The target is Gp29.

Target sequence: MKTLKDLRNDYNLTQEELAKLFEVSSRTIQNMEKDSSNIKDSLLSKYIVAFNVKYDEIFLGNEYENNVFSDEKKQSIIESFKQLQKV

Starting nanobody (VHH), numbered sequentially rather than by an antibody scheme: QLQLVESGGGLVQAGGSMRLSCAASGFTINNSTGWHRQAPGKQRELVAKILNGFTLYDDSVKGRFTISRDNTKNTVYLQMNSLKVEDTAVYYCAATPSSRPGGSDYWGQGTQVTVSS

Folding the sequences together gives this model.
Amino acid sequence: MKTLKDLRNDYNLTQEELAKLFEVSSRTIQNMEKDSSNIKDSLLSKYIVAFNVKYDEIFLGNEYENNVFSDEKKQSIIESFKQLQKV
Amino acid sequence: QLQLVESGGGLVQAGGSMRLSCAASGFTINNSTGWHRQAPGKQRELVAKILNGFTLYDDSVKGRFTISRDNTKNTVYLQMNSLKVEDTAVYYCAATPSSRPGGSDYWGQGTQVTVSS
């Protein structure tokens, strides 16, 4: 699963560039990357179409849930790397 | 080998029109492709970008420039109308391969656009 921030970064886009692409304010992008739990269907559909992803591939949550998800994802990657090095 | 080739640049009178092309070879461009420009002594700046049917334009070119993509030709275009002297720059296309989203962009060699008054 990927956060809205992850999707933007996969395409090397700034928040301002994505805001222009989606015809929303850059504040809207910033707020959604902090807290996506109440994202409108019209905006979510733009992420789905633009990044060629399915709804169930997108992590949606409040600021705390996004931070926890991102931290756990980073930690899982670090632990996987450490396991490879124990050989 | 992976390559982007720009074409269509040259000398044009102010108020004129020009169309740039960027053809990819060795890979299929993904949905995030764009044009940048660099004037002498200035930093490279984004001009236009296309993302899977969405477009953006720098405010200085909005209404005058149109980016488009032809997937059957693996090519991105920049139609430039109502050209101004300040549009004079080297224009570069940049694209990410479809197989590697999140990777580094490939850049073309650039094509010179010179707008004379």

Every structure and binding outcome here is computed, and none comes from a measurement.

## Variant 1: S99G

What S99G produces is weaker predicted binding to Gp29. This CDR3 position has no steady contact with the target as either serine or glycine, but nearby binder G102 loses its backbone hydrogen bond with target D10. Glycine may loosen the loop enough to disturb that bond. The starting design remains the template.

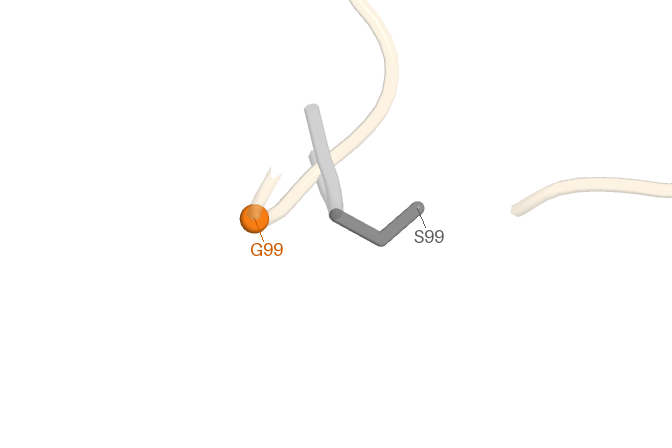
S99G, with the old side chain gray and the new one orange; target residues, blue in close-ups, are too distant to appear here. These views use one predicted model apiece and draw its polar contacts as dashes; only those that persist from model to model count as bonds in the text.

## Variant 2: N52M

The N52M mutation severely compromises predicted affinity. In CDR2 of the template, N52 hydrogen-bonds to the backbone of target V49 and rests against target A50. With methionine, the binder cannot be placed reliably on Gp29. The longer side chain has no amide to donate that hydrogen bond, so both bulk and lost bonding may contribute. N52 stays.

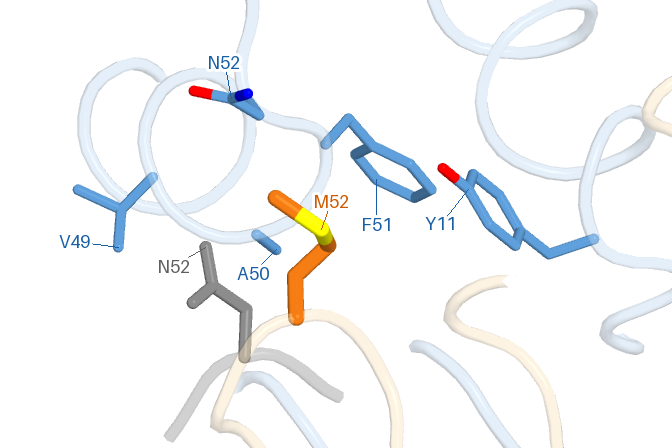
Binder N52M beside target Y11, V49, A50, F51 and the target's own N52.

## Variant 3: L56N/P101S

Relative to the template, L56N/P101S is predicted to strongly disfavor complex formation. Binder L56 in CDR2 lies against target E17, K20 and L21, while P101 in CDR3 only grazes target D10 and Y11. The variant has no convincing binding geometry. Asparagine removes hydrophobic surface and serine removes a backbone restraint, but their effects cannot be separated here. Neither is kept.

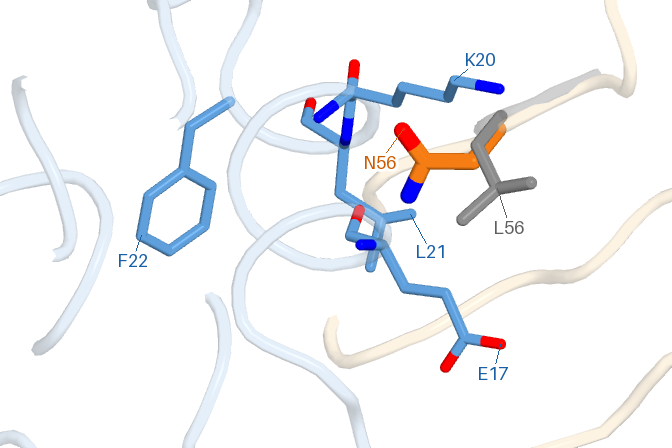
L56N overlaid on the template's pose, with target E17, K20, L21 and F22.

## Variant 4: F54I

The F54I variant is modelled as a much weaker binder than the template. F54 in CDR2 nestles among target L21, F22, K46, V49 and A50, a largely hydrophobic patch formed by helices. Isoleucine leaves the binder's placement uncertain. Hydrophobicity alone thus appears insufficient, and the patch probably needs the reach and flat face of the ring. F54 stays.

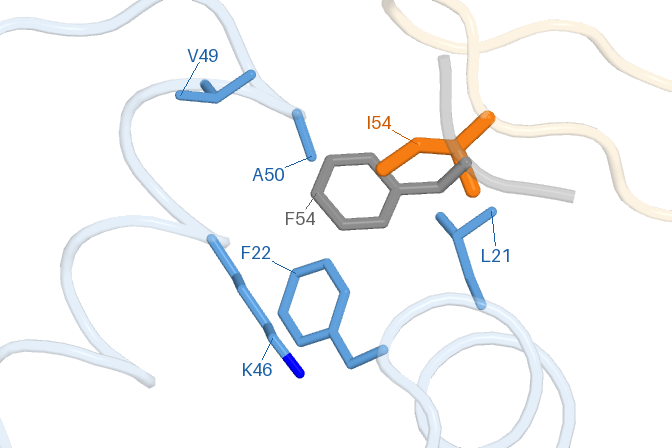
F54I among target L21, F22, K46, V49 and A50.

## Variant 5: G102Y

What G102Y yields is a drop in computed binding. G102 in CDR3 makes a backbone-to-backbone hydrogen bond with target D10, and no dependable complex emerges with tyrosine in its place. Glycine may permit a close approach or a loop conformation that a bulky ring hinders. The template is unchanged.

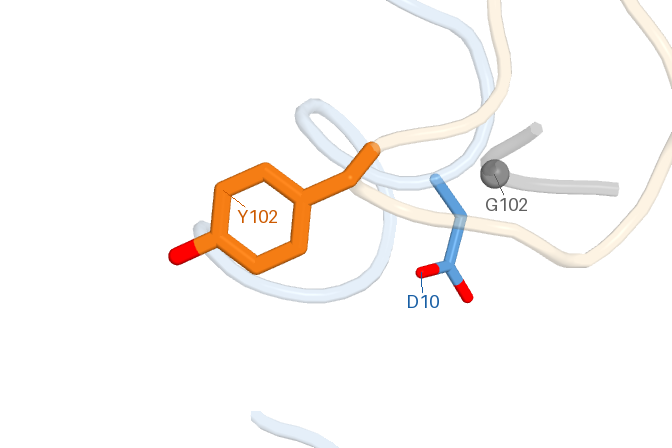
G102Y superimposed on the template's pose, next to target D10.

## Variant 6: K49S/G102K

The K49S/G102K mutations sharply reduce expected affinity. In the template, K49 in CDR2 leans on target L13 and G102 bonds to target D10; the variant's contacts are too uncertain to read. Serine lacks lysine's long aliphatic stem, and lysine at 102 may crowd the loop, though either change could account for the loss. Both are dropped.

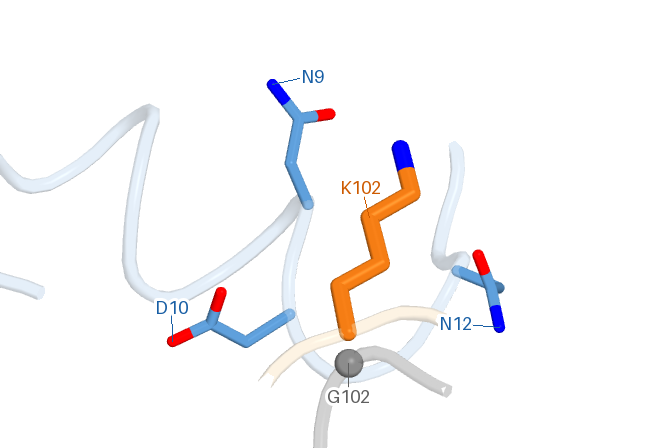
G102K near target N9, D10 and N12.

## Variant 7: L51S

Compared with the template, L51S seems to greatly disfavor the modelled complex. L51 in CDR2 sits among target Y11, L21, A50 and F51, and the serine variant finds no well-defined position on Gp29. A small hydroxyl-bearing side chain would probably leave this nonpolar cluster poorly filled. L51 stays.

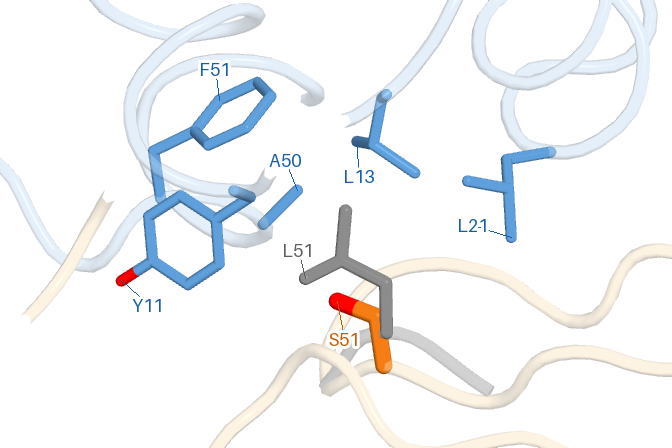
L51S laid onto the template's pose, with target Y11, L13, L21, A50 and F51.

## Variant 8: L51V

The L51V variant is about the same as the template in predicted binding. Valine keeps contact with target Y11 and L21, gives up A50 and F51, and picks up L13. Taken with the serine result, this suggests that the position needs hydrophobic character but allows some change in shape. With no clear gain, the template keeps leucine.

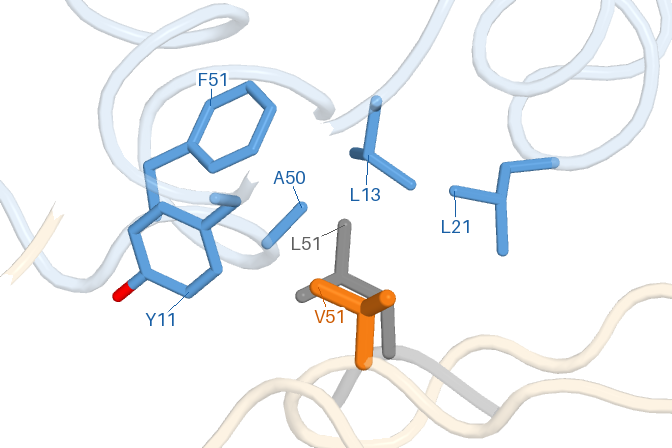
L51V amid target Y11, L13, L21, A50 and F51.

## Variant 9: T96L

What T96L brings is tighter predicted binding. T96 in CDR3 only brushes target N12, whereas leucine settles against target Y11. A larger nonpolar side chain plausibly buries more of that tyrosine, which binder S32 and L51 already contact in the starting design. T96L is carried forward in the new template.

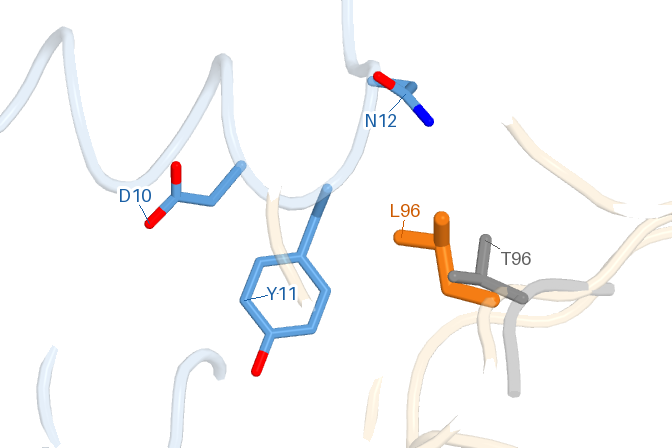
T96L alongside target D10, Y11 and N12.

## Variant 10: D105Y

The D105Y mutation heavily compromises computed affinity. D105 in CDR3 hydrogen-bonds to target N12, and with tyrosine there is no trustworthy bound arrangement. A compact carboxylate is a good acceptor for an asparagine amide; tyrosine's hydroxyl sits much farther out and probably cannot reproduce that geometry. D105 stays.

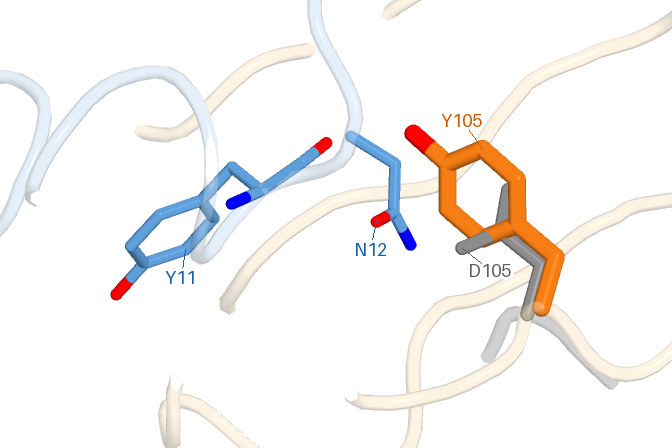
D105Y placed on the template's pose, near target Y11 and N12.

## Variant 11: F54E/G102A

Relative to the template, F54E/G102A is expected to make complex formation far less favorable. It alters both the ring lying on target L21, F22, K46, V49 and A50 and the glycine bonded to target D10, and the resulting binding mode is unresolved. Burying a charge in that mostly nonpolar patch is likely costly, but alanine at 102 may contribute too. Neither is kept.

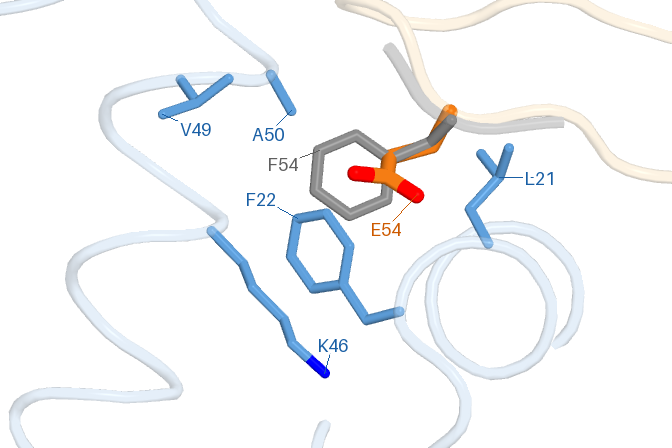
F54E overlaid on the template's pose, with target L21, F22, K46, V49 and A50.

## Variant 12: L96I/S104A

The L96I/S104A variant is a weaker predicted binder than the template. Within CDR3, isoleucine keeps leucine's contact with target Y11 and adds N12, while position 104 only skims target N12 before and after. Binder D105, however, loses its hydrogen bond to N12. That loss may outweigh the added packing, although which mutation causes it is unclear. L96 and S104 stay.

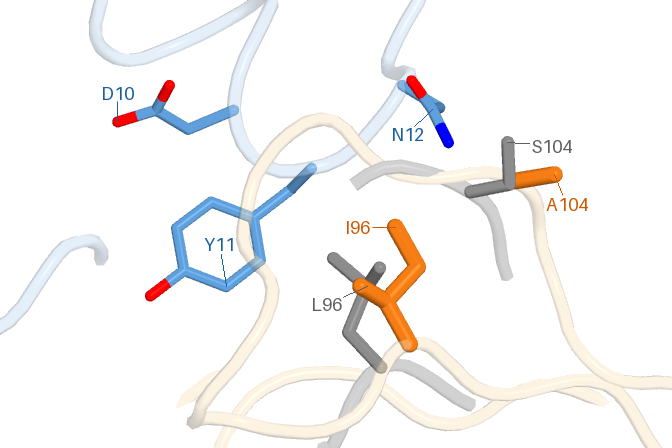
L96I/S104A beside target D10, Y11 and N12.

## Variant 13: T55N

What T55N produces is much weaker modelled binding. T55 in CDR2 has only a glancing contact with target L21, yet the asparagine variant cannot be positioned with any certainty. The contacts do not explain so large an effect. One possibility is that the β-branched threonine steadies the strand presenting binder F54 and L56. T55 stays.

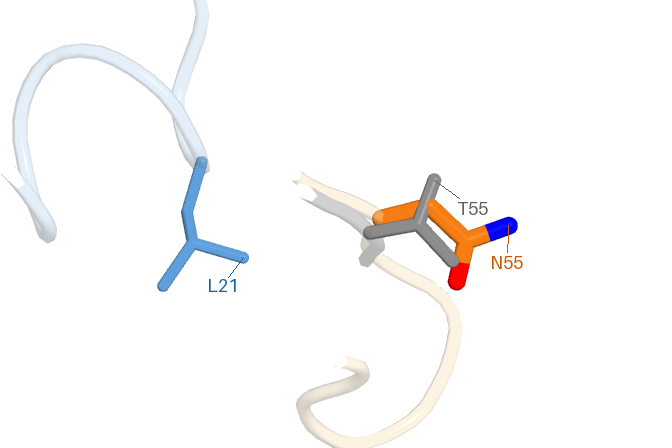
T55N near target L21.

## Variant 14: G53I

The G53I mutation boosts predicted affinity. G53 in CDR2 has no persistent target contact, while isoleucine reaches target V49, a natural partner for an aliphatic side chain. Elsewhere, binder K49 gains a salt bridge with target E17. The benefit may come from both the wider hydrophobic contact and an adjusted seating of CDR2. The template now carries G53I/T96L.

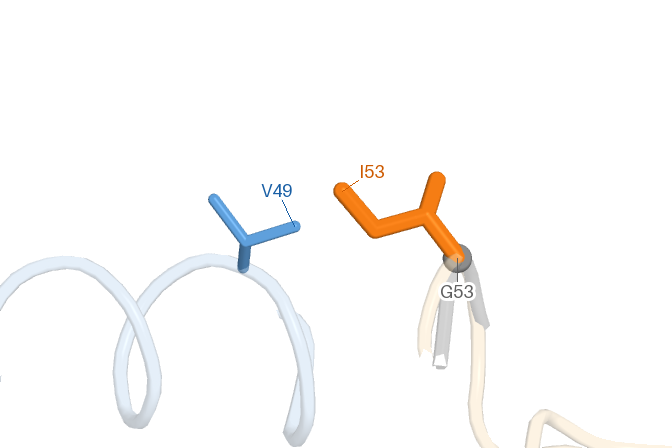
G53I next to target V49.

## Variant 15: S32K/D105T

Against the template, S32K/D105T appears to strongly disfavor the computed complex. Beforehand, S32 in CDR1 touches target Y11 and D105 hydrogen-bonds to target N12; afterward, no reliable interface is found. Lysine may be too large for the space beside Y11, and threonine may not reach N12, but their separate costs are unknown. Both are discarded.

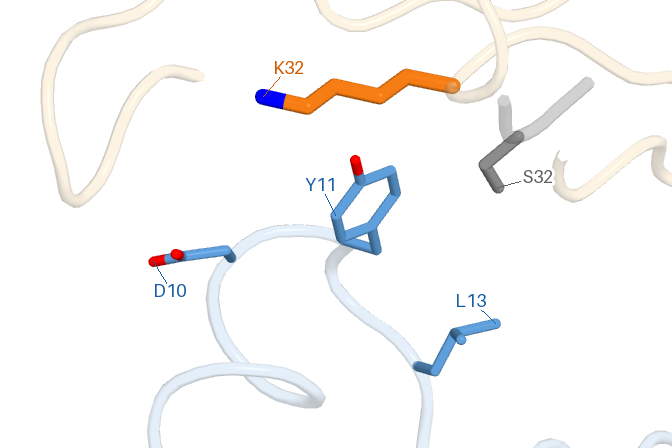
S32K with target D10, Y11 and L13.

## Variant 16: L56Q

The L56Q variant is predicted to be a far weaker binder than the template. Glutamine still meets target K20 and L21 but lacks leucine's contact with E17. Target E17 also loses its packing with binder framework residue L46 and its salt bridge with binder K49. Leucine's nonpolar bulk seems to hold this whole edge of the interface against the target helix. L56 stays.

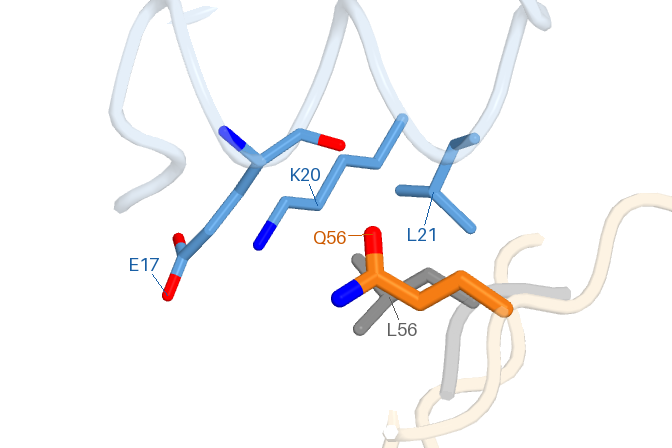
L56Q beside target E17, K20 and L21.

## Variant 17: N31Y

What N31Y gives is weaker expected binding. N31 in CDR1 makes only faint contact with target Y11, A50 and N52. Tyrosine both hydrogen-bonds to and lies against the target's N52, so the contacts alone do not account for the decline. Accommodating the ring may cost more than the new bond returns. N31 stays.

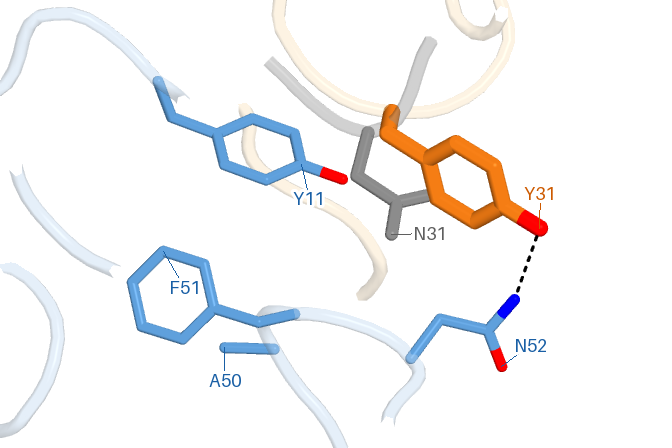
N31Y near target residues Y11, A50, F51 and N52.

## Variant 18: I29D/L96V

The I29D/L96V mutations raise computed affinity. Position 29 in CDR1 makes no lasting target contact as either residue. Valine at 96 keeps leucine's contact with target Y11 and adds N12, and binder S98 now also rests on Y11. The smaller side chain may let CDR3 settle closer, but an indirect effect of D29 cannot be excluded. Both are carried forward, making the template I29D/G53I/T96V relative to the start.

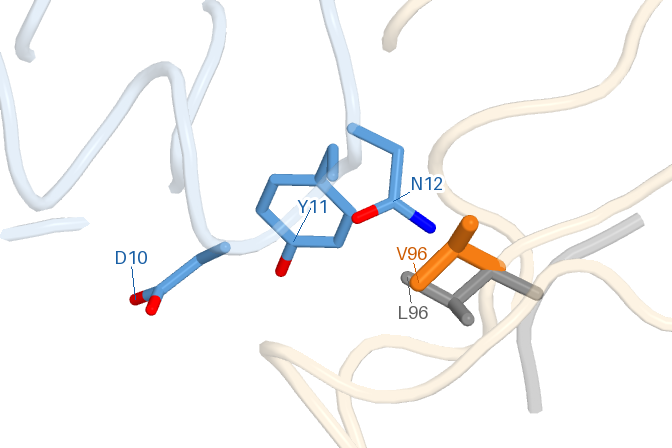
L96V alongside target D10, Y11 and N12.

## Variant 19: N52G

Relative to the template, N52G is predicted to disfavor complex formation. Binder N52 hydrogen-bonds to the backbone of target V49 and fits against V49 and A50, whereas glycine retains only a light touch on A50. Binder S98 also loses its contact with target Y11. Since both methionine and glycine fall short here, the asparagine amide and its fit probably matter. N52 stays.

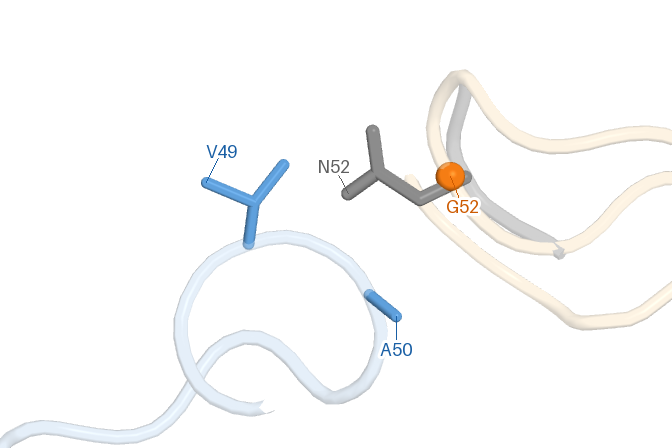
Binder N52G with target V49 and A50.

## Final design

The best design overall is variant 18, which carries I29D/G53I/T96V and is predicted to bind far better than the start, with a confidently modelled interface.

Final sequence: QLQLVESGGGLVQAGGSMRLSCAASGFTDNNSTGWHRQAPGKQRELVAKILNIFTLYDDSVKGRFTISRDNTKNTVYLQMNSLKVEDTAVYYCAAVPSSRPGGSDYWGQGTQVTVSS

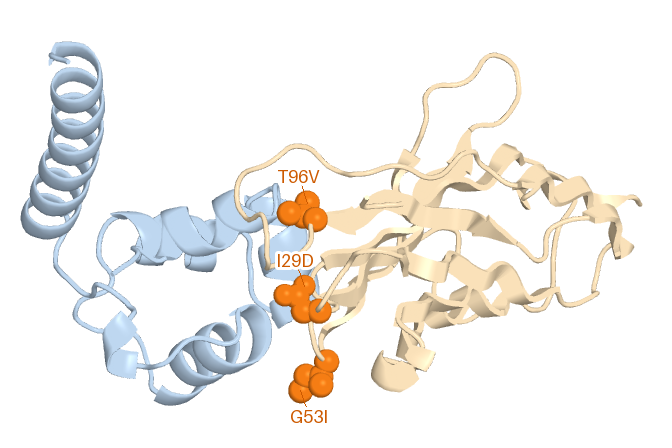
The whole final complex, with Gp29 pale blue, the binder pale orange and the side chains of I29D, G53I and T96V as orange spheres.

## What the predictions favor

The predictions favor a largely hydrophobic CDR2 against the Gp29 helices that carry L21, F22, V49 and A50. On the binder, this means phenylalanine at 54, leucine or valine at 51, leucine at 56, and isoleucine at 53 to extend the contact with target V49. Polar partners border this core: binder N52 bonds to the backbone of target V49, and binder K49 pairs with target E17.

Around target D10, Y11 and N12, they favor a close-fitting CDR3. Binder G102 and G103 supply backbone hydrogen bonds, D105 bonds to target N12, and an aliphatic residue at 96 joins S32 and S98 against target Y11. Leucine at 96 helps on its own, while valine is seen only together with I29D.

They disfavor polar replacements at binder 51 and 56, loss of the ring at 54, added bulk at 102, and replacement of N52 or D105. Residues with little direct contact also need care, since T55N, S99G and N31Y all lower predicted binding.